The binder covered a surface of the START-like domain-containing protein where a helical face, acidic at one end and carrying leucines, a lysine and polar side chains farther along, lay beside strands rich in aromatic residues.

Target sequence: MKKEKIQLEYVFSNISINVLWNNISTAAGLSEWFADKVETQGRIFTFTWGDYSQTAEMIQLHNGSSIRFRWQDDAEHTYFEFRLAVDELVPQTALIIIDFATPDEINDATLLWNKQISNLRLHAGI

Starting antibody Fv: VH: QVQLVQSGAEVKKPGASVKVSCKAFGYTFKNSFIHWVRQAPGQGLEWVGWILMIRGITRYAQKFQGRVTMTRDTSISTAYMELSRLRSDDTAVYYCARGPFRFPGLLESWGQGTMVTVSS VL: DIQMTQSPSSVSASVGDRVTIACQASQYVSNSENWYQQRPGKAPQLLIYALGLLVSGVPSRFSGSGSGTDFTLTINSLQPEDFATYYCQQNYNGKPTFGGGTKLEIK

In silico complex, binder last:
């Protein structure tokens, strides 16, 4: 099956954009919610959950705005991305997640991101 | 729609081995963990282990280490659990269950269960 | 291994009652705590994941709450179909473990 782009949006109201950016763009920030431990060597990020690890390469960075990764096991032209968007009319920040999944994996990806964002909210106290 | 179909019931004598199969439908098989969970009659759920289908990496509960082997054949979308040196207290329903890739231990979809009876 | 201690082991209740089931982890598990429902003779079904997120199609009378080590499943206004066995489970460290189960019986 061919992987398709998916996009998920999560709204945050009581957090500064700088705090949110640090949580999604640094090894230290990601280790607070996304994985148990995050280590970097150059552009390579190693994410650990218990005794299970996965590596991804950071392939794009727009400081303060978006960061894009590719899992080591994934196809060359797929990625996952965190992107921040600010609503000019309401004091809210959207965290946009772009990922790739086959049609039969879309539910899996949604469960994963819902769980991870729930953990981010828990960590941030919101 | 994800579906897991397991092999039929088995009756074994103490000291024998059993191999249970779990065939998957409706998802990309290699992008998942397959877990095995057993339930003795009238008892609770007991995790046996998982296999990551894409890499063949396994993890087993300490209780089963040395007696259980989990394998897969990705060409036919099938996972296997083999339990050796069977004892009467291994009598249980053995379930396979599927979890998403990168998120082990969330048991979203379950097979129908395979009754394994160990009696002399 | 992380131990999950579930209480009570059984509870008798009537349709319309509110029931609370407790689960305690032997160490911190973050929001990696899930609940399964098992009806007699059937495989378990995922009910709640990631502390309190309801699986699609699960009635809103089910809720999960808690923090780090102490978790609660609450069922408001019990219905006849809710009489089943409930298991908590952690999936924090790649070796999931289950609570001992709580059988919910009609009074």
């Amino acid at each position: 099956m061919k992987k398709e782009k998916i996009q998920l949006e999560y709204v945050f109201s009581n957090i500064s954009i700088n705090v949110l950016w640090n949580n999604i763009s640094t090894a230290a920030g990601l280790s607070e919610w996304f994985a148990d431990k995050v280590e970097t060597q150059g552009r390579i990020f190693t994410f650990t959950w218990g005794d299970y690890s996965q590596t991804a390469e950071m392939i794009q960075l727009h400081n303060g705005s978006s960061i894009r990764f590719r899992w080591q096991d994934d196809a060359e032209h797929t990625y996952f991305e965190f992107r921040l968007a600010v609503d000019e009319l309401v004091p809210q920040t959207a965290l946009i997640i772009i990922d790739f999944a086959t049609p039969d994996e879309i539910n899996d990806a949604t469960l994963l991101w819902n769980k991870q964002i729930s953990n981010l909210r828990l960590h941030a106290g919101i | 729609q994800v579906q897991l179909v397991q092999s039929g019931a088995e009756v074994k004598k103490p000291g024998a081995s059993v191999k249970v199969s779990c065939k998957a439908f409706g998802y990309t098989f290699k992008n998942s963990f397959i877990h095995w969970v057993r339930q003795a009659p009238g008892q609770g759920l007991e995790w046996v282990g998982w296999i990551l289908m894409i890499r063949g990496i396994t993890r087993y509960a300490q209780k089963f280490q040395g007696r259980v082997t989990m394998t897969r054949d990705t060409s036919i979308s099938t996972a296997y659990m083999e339990l050796s040196r069977l004892r009467s207290d291994d009598t249980a329903v053995y379930y396979c269950a599927r979890g998403p890739f990168r998120f082990p231990g969330l048991l979203e979809s379950w097979g129908q269960g395979t009754m394994v009876t160990v009696s002399s | 291994d992380i131990q999950m201690t579930q209480s009570p082991s059984s509870v008798s209740a009537s349709v319309g009652d509110r029931v609370t089931i407790a689960c305690q982890a032997s160490q911190y598990v973050s929001n990696s705590e899930n609940w399964y429902q098992q009806r007699p003779g059937k495989a378990p079904q995922l009910l709640i994941y990631a502390l309190g997120l309801l699986v699609s199609g699960v009635p809103s009378r089910f809720s999960g709450s808690g923090s780090g080590t102490d978790f609660t499943l609450t069922i408001n206004s019990l219905q006849p179909e809710d009489f089943a066995t409930y298991y908590c489970q952690q999936n924090y460290n790649g070796k999931p473990t289950f609570g001992g189960g709580t059988k919910l019986e009609i009074k």

All structures and binding effects described here were computed, and none was measured. The prefixes H: and L: mark the binder's heavy and light chains, each numbered sequentially, and unprefixed residues are the target's. Each design was built on and compared with the reference, the best design up to that point.

## Design 1

Applied to the starting binder, H:p.Arg59Tyr/L:p.Ser30Thr/L:p.Asn93Glu was predicted to be highly detrimental to binding. H:Arg59 in CDR-H2 had formed a salt bridge with Asp51, L:Ser30 had hydrogen-bonded to Asn119, and L:Asn93 had grazed Gly50. No reliable pose emerged, but removing a cation and adding an acid near Asp51 may have been costly.

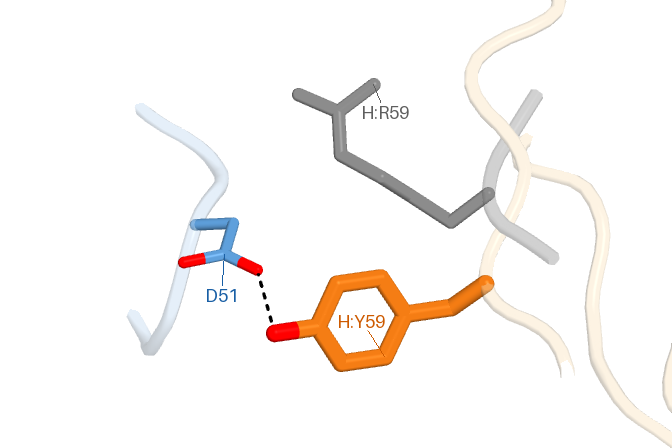
H:p.Arg59Tyr beside Asp51, with the old side chain gray, the new one orange and the target blue. In every panel, a dashed line is a polar contact in that particular model; the discussion ignores those that don't recur across predictions.

## Design 2

Our calculations indicated that H:p.Tyr27Asp/H:p.Asn31Thr strongly disfavored complex formation. In CDR-H1, H:Tyr27 had rested against Asp104 and H:Asn31 had hydrogen-bonded to Glu105. The variant could not be placed confidently, so repulsion between the new aspartate and this acidic patch remained an inference.

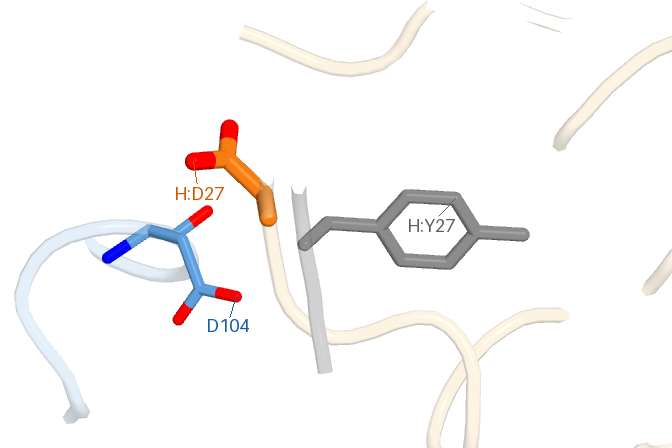
H:p.Tyr27Asp near Asp104, overlaid on the reference pose.

## Design 3

H:p.Arg102Lys/L:p.Asn93Ser left the antibody a weaker predicted binder. H:Arg102 in CDR-H3 had hydrogen-bonded to Gln54, lain against Trp71 and paired with Asp74, whereas L:Asn93 was peripheral. Lysine keeps the charge without arginine's flat, multiply bonding head, but the new pose was uncertain and neither edit could be singled out.

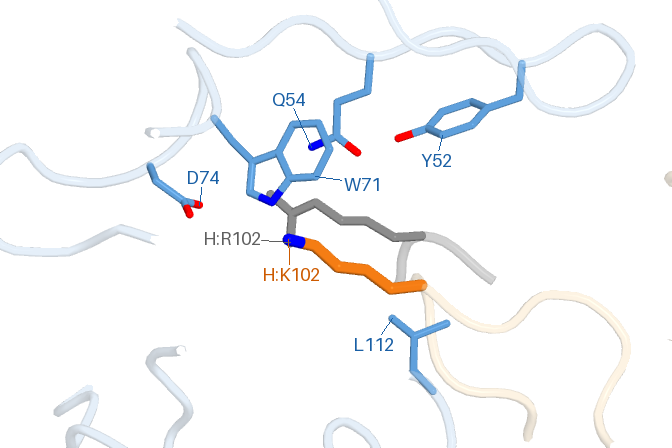
H:p.Arg102Lys among Gln54, Trp71 and Asp74.

## Design 4

With H:p.Asn31His/L:p.Tyr49His/L:p.Leu53Tyr, the complex was expected to be less stable. H:Asn31 had bonded to Glu105, the framework residue L:Tyr49 had covered Leu111 and bonded to Asn114, and L:Leu53 had leaned on Asn114. A smaller, more polar histidine might cover Leu111 less well, though no dependable pose was available to check.

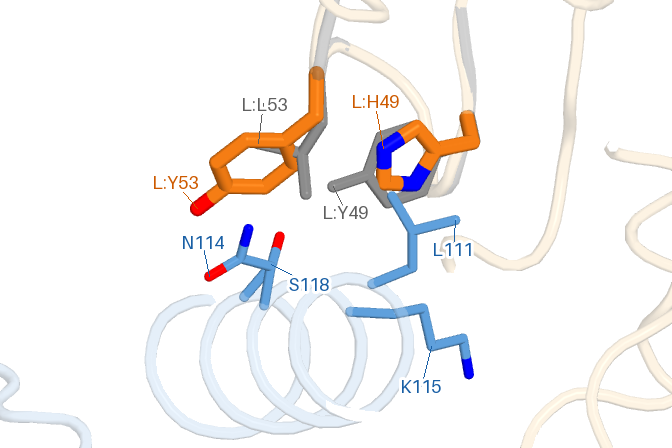
L:p.Tyr49His/L:p.Leu53Tyr near Leu111 and Asn114, overlaid on the reference pose.

## Design 5

The modelled interface after H:p.Arg98His/L:p.Asn31Tyr was plausibly far less stable. H:Arg98 had made a salt bridge with Asp108, while L:Asn31 in CDR-L1 had hydrogen-bonded to Lys115 and Ser118. The new arrangement was unresolved; a mostly neutral histidine would probably forfeit the bridge, and tyrosine might crowd the helix.

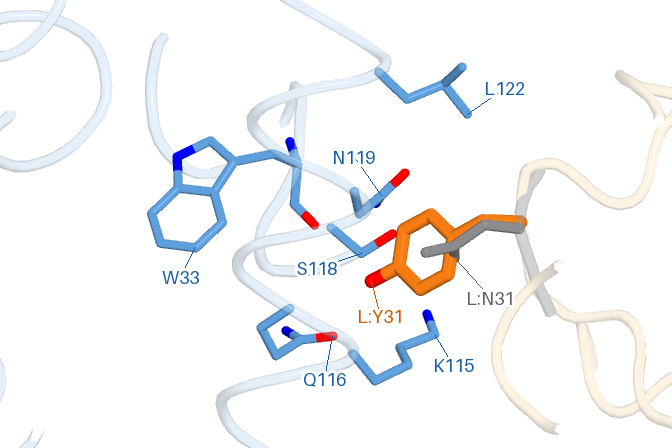
L:p.Asn31Tyr near Lys115, Ser118 and Asn119, overlaid on the reference pose.

## Design 6

H:p.Met53Val/H:p.Glu108Thr was predicted to benefit binding, and this design became the reference. H:Glu108 in CDR-H3 had contacted Leu111 while holding its negative charge close to Asp108. The neutral threonine only brushed both, and H:Tyr27 came off Asp104. Neither residue at H:53 held a steady contact, so relief of repulsion was the likeliest explanation, although the edits were not tested apart.

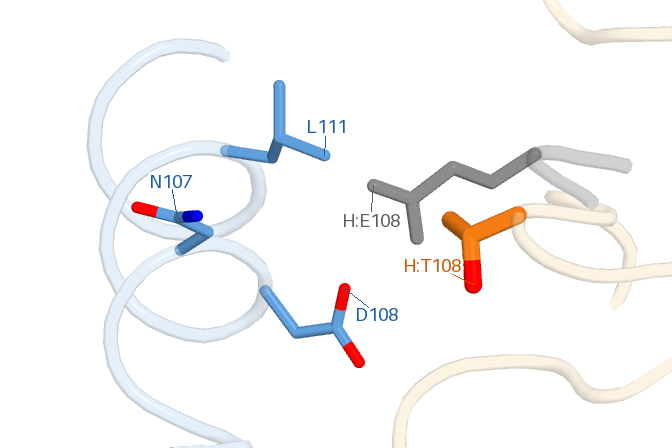
H:p.Glu108Thr beside Asn107, Asp108 and Leu111.

## Design 7

Calculations indicated that H:p.Phe101Leu/H:p.Phe103Leu favored complex formation, and both CDR-H3 edits were carried forward. H:Leu103 kept the phenylalanine's packing against Leu112 and Lys115, while H:101 stayed marginal. H:Arg102 gained contact with Leu112, although H:Asn31 lost its bond to Glu105 and H:Arg59 its packing against Asp51. Smaller hydrophobic side chains may have let the loop settle against the helix.

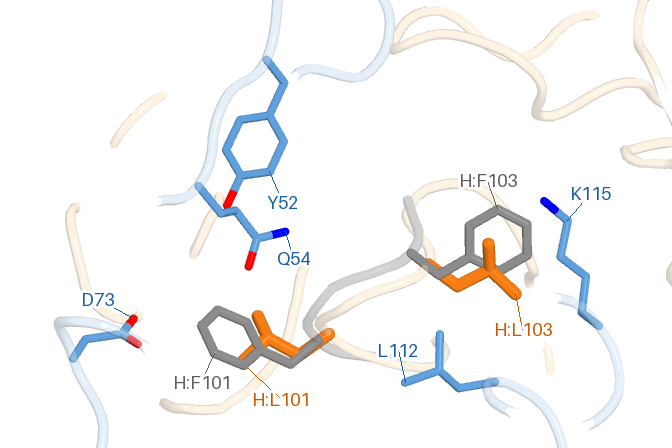
H:p.Phe101Leu/H:p.Phe103Leu with Gln54, Asp73, Leu112 and Lys115.

## Design 8

H:p.Arg102Lys/L:p.Gly94Ala made the antibody a much weaker binder in the prediction. H:Arg102 had engaged Gln54, Trp71 and Leu112 and formed salt bridges with Asp73 and Asp74; the lysine retained only Leu112. L:94 had no steady contact before or after. Losing that network with nothing in return probably hurt here, though an indirect effect of the alanine remained possible.

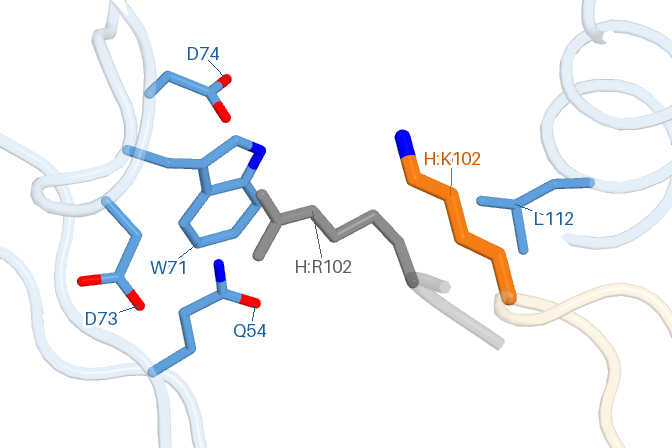
H:p.Arg102Lys with Gln54, Trp71, Asp73, Asp74 and Leu112.

## Design 9

Once the binder acquired H:p.Phe33Asn/H:p.Pro100Arg, the computed complex was less stable. H:Arg100 in CDR-H3 kept proline's contact with Asp108 and added a salt bridge to it. However, H:Asn33 in CDR-H1 gave up the phenylalanine's packing against Tyr52, and L:Tyr49 left Lys115. The lost aromatic contacts may have outweighed the new charge pair.

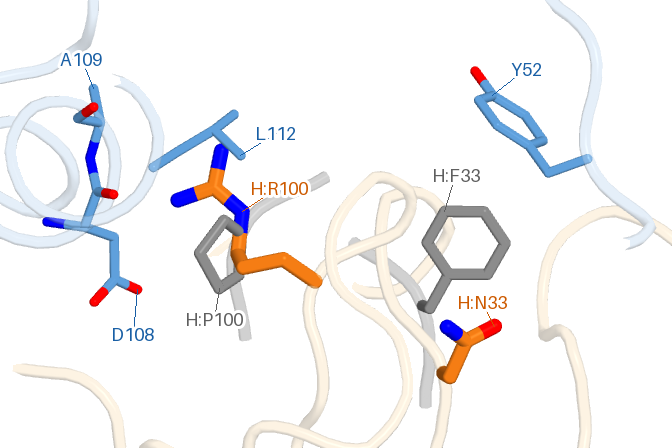
H:p.Phe33Asn/H:p.Pro100Arg with Tyr52, Asp108 and Leu112.

## Design 10

After H:p.Pro100Asn/L:p.Asn31Gln, the predicted interface was plausibly much less stable. H:Asn100 scarcely reached Asp108, where proline had rested. L:Gln31 touched Leu122, abandoning the asparagine's bond to the Lys115 backbone and its contact with Asn119. The binder shifted, and L:Tyr49 and L:Leu53 lost packing against Lys115 and Asn114, suggesting a generally poorer fit along the helix.

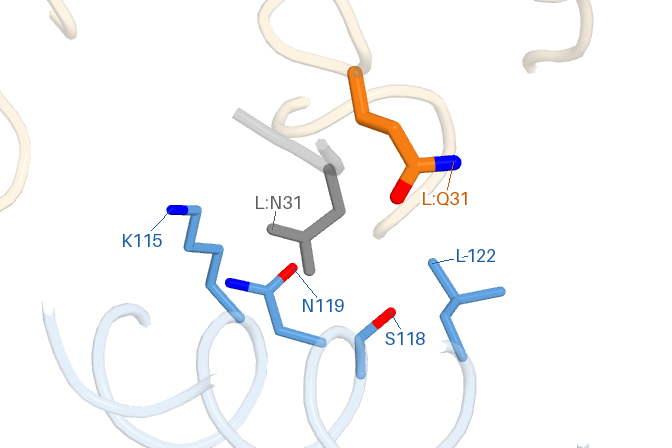
L:p.Asn31Gln with Lys115, Asn119 and Leu122.

## Design 11

Applied to the reference, H:p.Gly26Glu/H:p.Arg102His/H:p.Pro104Asp was predicted to be detrimental to binding. H:His102 kept Gln54 and Leu112 and exchanged Trp71 for Trp49, but lacked the salt bridges to Asp73 and Asp74. H:Glu26 brought a like charge near Asp104, which glycine had only grazed, and H:104 stayed without steady contact. A more negative binder probably suited this acidic surface poorly.

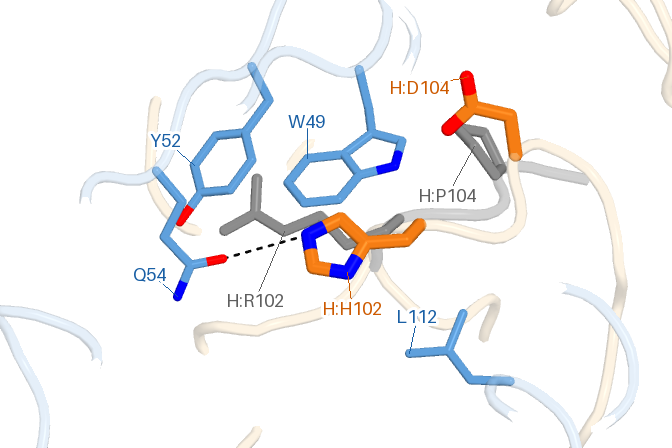
H:p.Arg102His/H:p.Pro104Asp near Trp49, Gln54 and Leu112, with the old binder overlaid on the new pose.

## Design 12

By our calculations, H:p.Pro100Arg/H:p.Arg102Leu heavily disfavored complex formation. H:Pro100 had lain against Asp108, and H:Arg102 had made polar contacts with Gln54, Asp73 and Asp74 that a leucine side chain cannot supply. Without a trustworthy pose, that loss could not be separated from the effect of replacing the rigid proline.

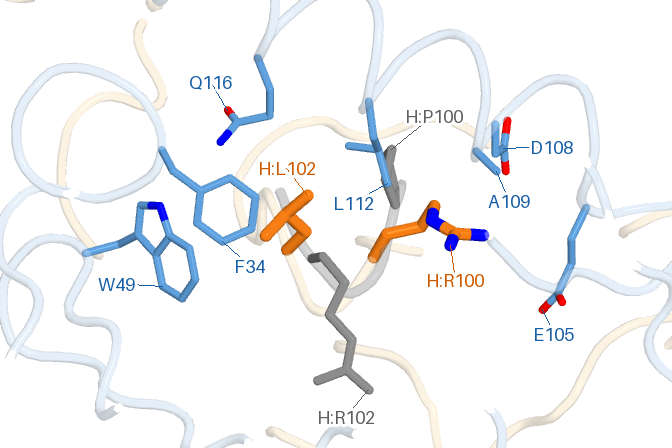
H:p.Pro100Arg/H:p.Arg102Leu with Trp49, Glu105, Asp108 and Leu112.

## Design 13

H:p.Arg102Lys/L:p.Ser32Asn left the antibody a stronger predicted binder, which became the reference. In a shifted pose, H:Lys102 gave up Trp71, Asp73 and Asp74, kept Gln54 and Leu112, and lay against Trp49 and Tyr52. L:Asn32 preserved serine's hydrogen bond to Lys115; H:Leu103 gained Leu111 and H:Leu52 lost Tyr52. Aromatic rings suit lysine's hydrocarbon stem and charged tip, perhaps compensating for the salt bridges. The same lysine had appeared in two rejected designs, so its value apparently depended on accompanying edits and pose.

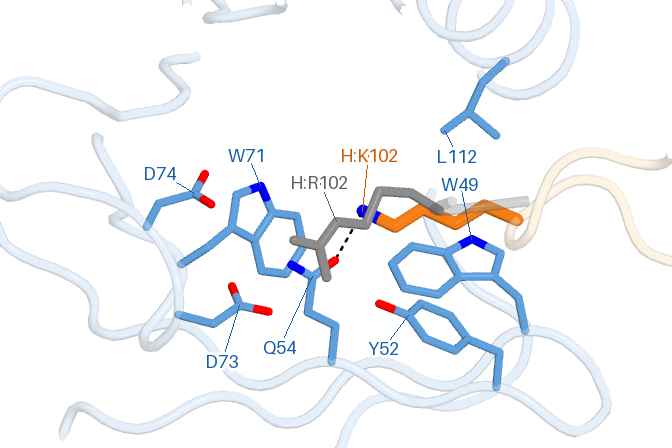
H:p.Arg102Lys among Trp49, Tyr52, Gln54 and Leu112.

## Design 14

With H:p.Pro100Tyr/L:p.Leu53Ala, the complex was expected to be far less stable. H:Tyr100 extended proline's Asp108 contact with a hydrogen bond and reached Leu111, while L:Asn31 gained bonds to Lys115 and Ser118. In CDR-L2, however, L:Ala53 lost the leucine's contact with Asn114, and nearby L:Tyr49 lost its bond to the Leu111 backbone. Those losses, or strain from the bulky ring, may have dominated.

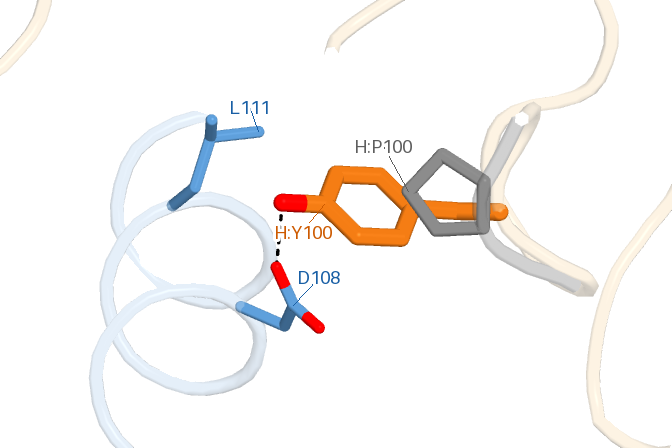
H:p.Pro100Tyr beside Asp108 and Leu111.

## Design 15

The computed interface after H:p.Pro100Thr/H:p.Leu101Ile was plausibly much less stable. Threonine still met Asp108, but H:Ile101 lost the contact that leucine had by then made with Tyr52. The H:Arg59 bridge to Asp51 and H:Lys102 packing against Trp49 also disappeared, while CDR-H1 gained bonds to Asp104 and Glu105. Adjacent β-branched residues may have drawn CDR-H3 away from the aromatic patch.

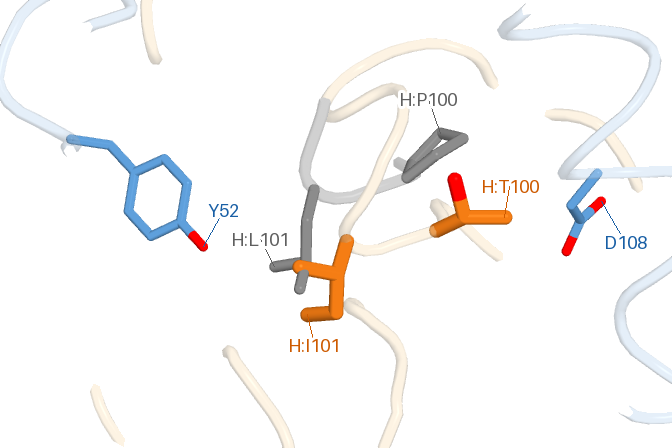
H:p.Pro100Thr/H:p.Leu101Ile with Tyr52 and Asp108.

## Design 16

H:p.Leu101Tyr/L:p.Asn31Phe/L:p.Asn32Tyr was predicted to be severely detrimental to binding. H:Leu101 had rested on Tyr52, and L:Asn31 and L:Asn32 had hydrogen-bonded to Asn119 and Lys115, respectively. No convincing pose resulted, but three added rings could have crowded the interface, and phenylalanine cannot replace an amide's hydrogen bonds.

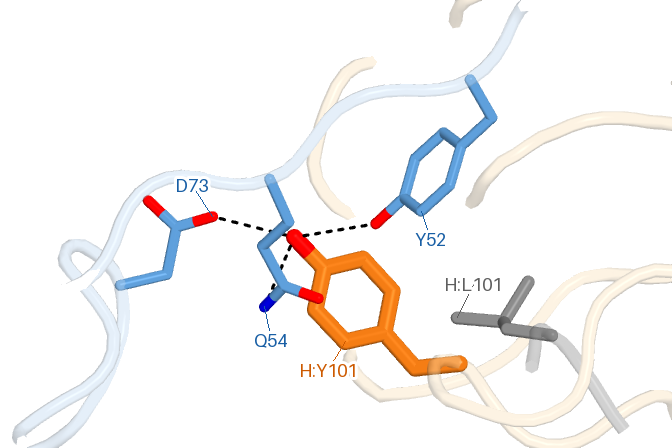
H:p.Leu101Tyr with Tyr52, Gln54 and Asp73.

## Design 17

Our calculations indicated that H:p.Leu52Ile/H:p.Arg55Lys/H:p.Pro100Met favored complex formation, and the edits were kept. In CDR-H2, H:Ile52 settled against Asp51, which leucine had only brushed, and H:Lys55 bonded to its backbone, whereas arginine had held no steady contact. H:Met100 retained Asp108 and added Leu112, a natural partner for a flexible nonpolar chain. L:Asn31 gained bonds to Lys115 and Ser118. Together these gains apparently outweighed the loss of Asp51 contacts from H:Trp50 and H:Arg59, and of Leu111 from H:Leu103.

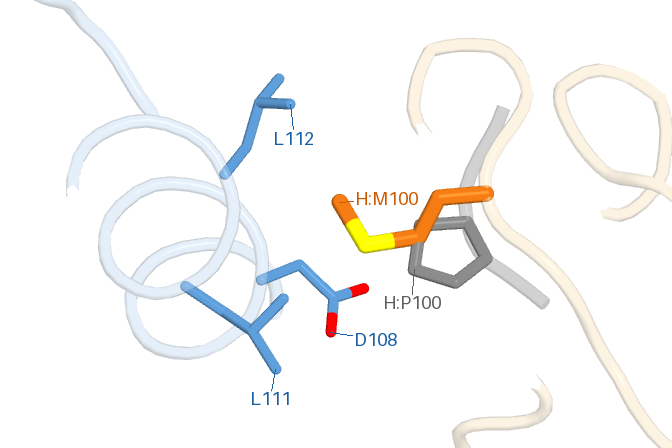
H:p.Pro100Met with Asp108, Leu111 and Leu112.

## What the target wants

Design 17 was the best overall, with a confidently modelled interface and far better predicted binding than the start. It combined the edits of designs 6, 7, 13 and 17.

Final sequence: VH: QVQLVQSGAEVKKPGASVKVSCKAFGYTFKNSFIHWVRQAPGQGLEWVGWIIVIKGITRYAQKFQGRVTMTRDTSISTAYMELSRLRSDDTAVYYCARGMLKLPGLLTSWGQGTMVTVSS VL: DIQMTQSPSSVSASVGDRVTIACQASQYVSNNENWYQQRPGKAPQLLIYALGLLVSGVPSRFSGSGSGTDFTLTINSLQPEDFATYYCQQNYNGKPTFGGGTKLEIK

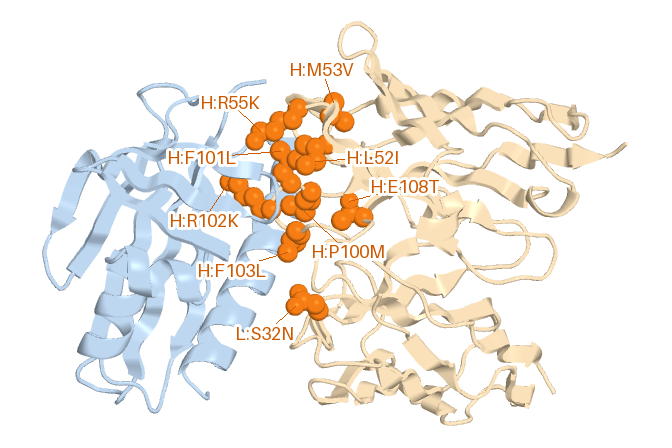
The final complex, with the target pale blue, the binder pale orange and side chains differing from the start as orange spheres.

The predictions favored a CDR-H3 spanning helix and strands: a cation at H:98 for Asp108, methionine at H:100 and leucine at H:103 over Leu112, leucine at H:101 against Tyr52, and a small neutral residue at H:108. At H:102 they favored a long cation bonding to Gln54, either arginine reaching Asp73 and Asp74 or, alongside L:Asn32, lysine against Trp49 and Tyr52. In the light chain, compact amides at L:31 and L:32 suited Lys115, Ser118 and Asn119, while L:Tyr49 and L:Leu53 covered Leu111 and Asn114. H:Ile52 and H:Lys55 held the Asp51 loop.

Because every design combined edits, these preferences were inferences. The predictions disfavored designs that put acids near Asp104, enlarged L:31, trimmed the packing side chains at H:33, L:49 or L:53, removed the charge at H:98 or H:102, or placed polar or aromatic residues at H:100, even where a new hydrogen bond or salt bridge formed.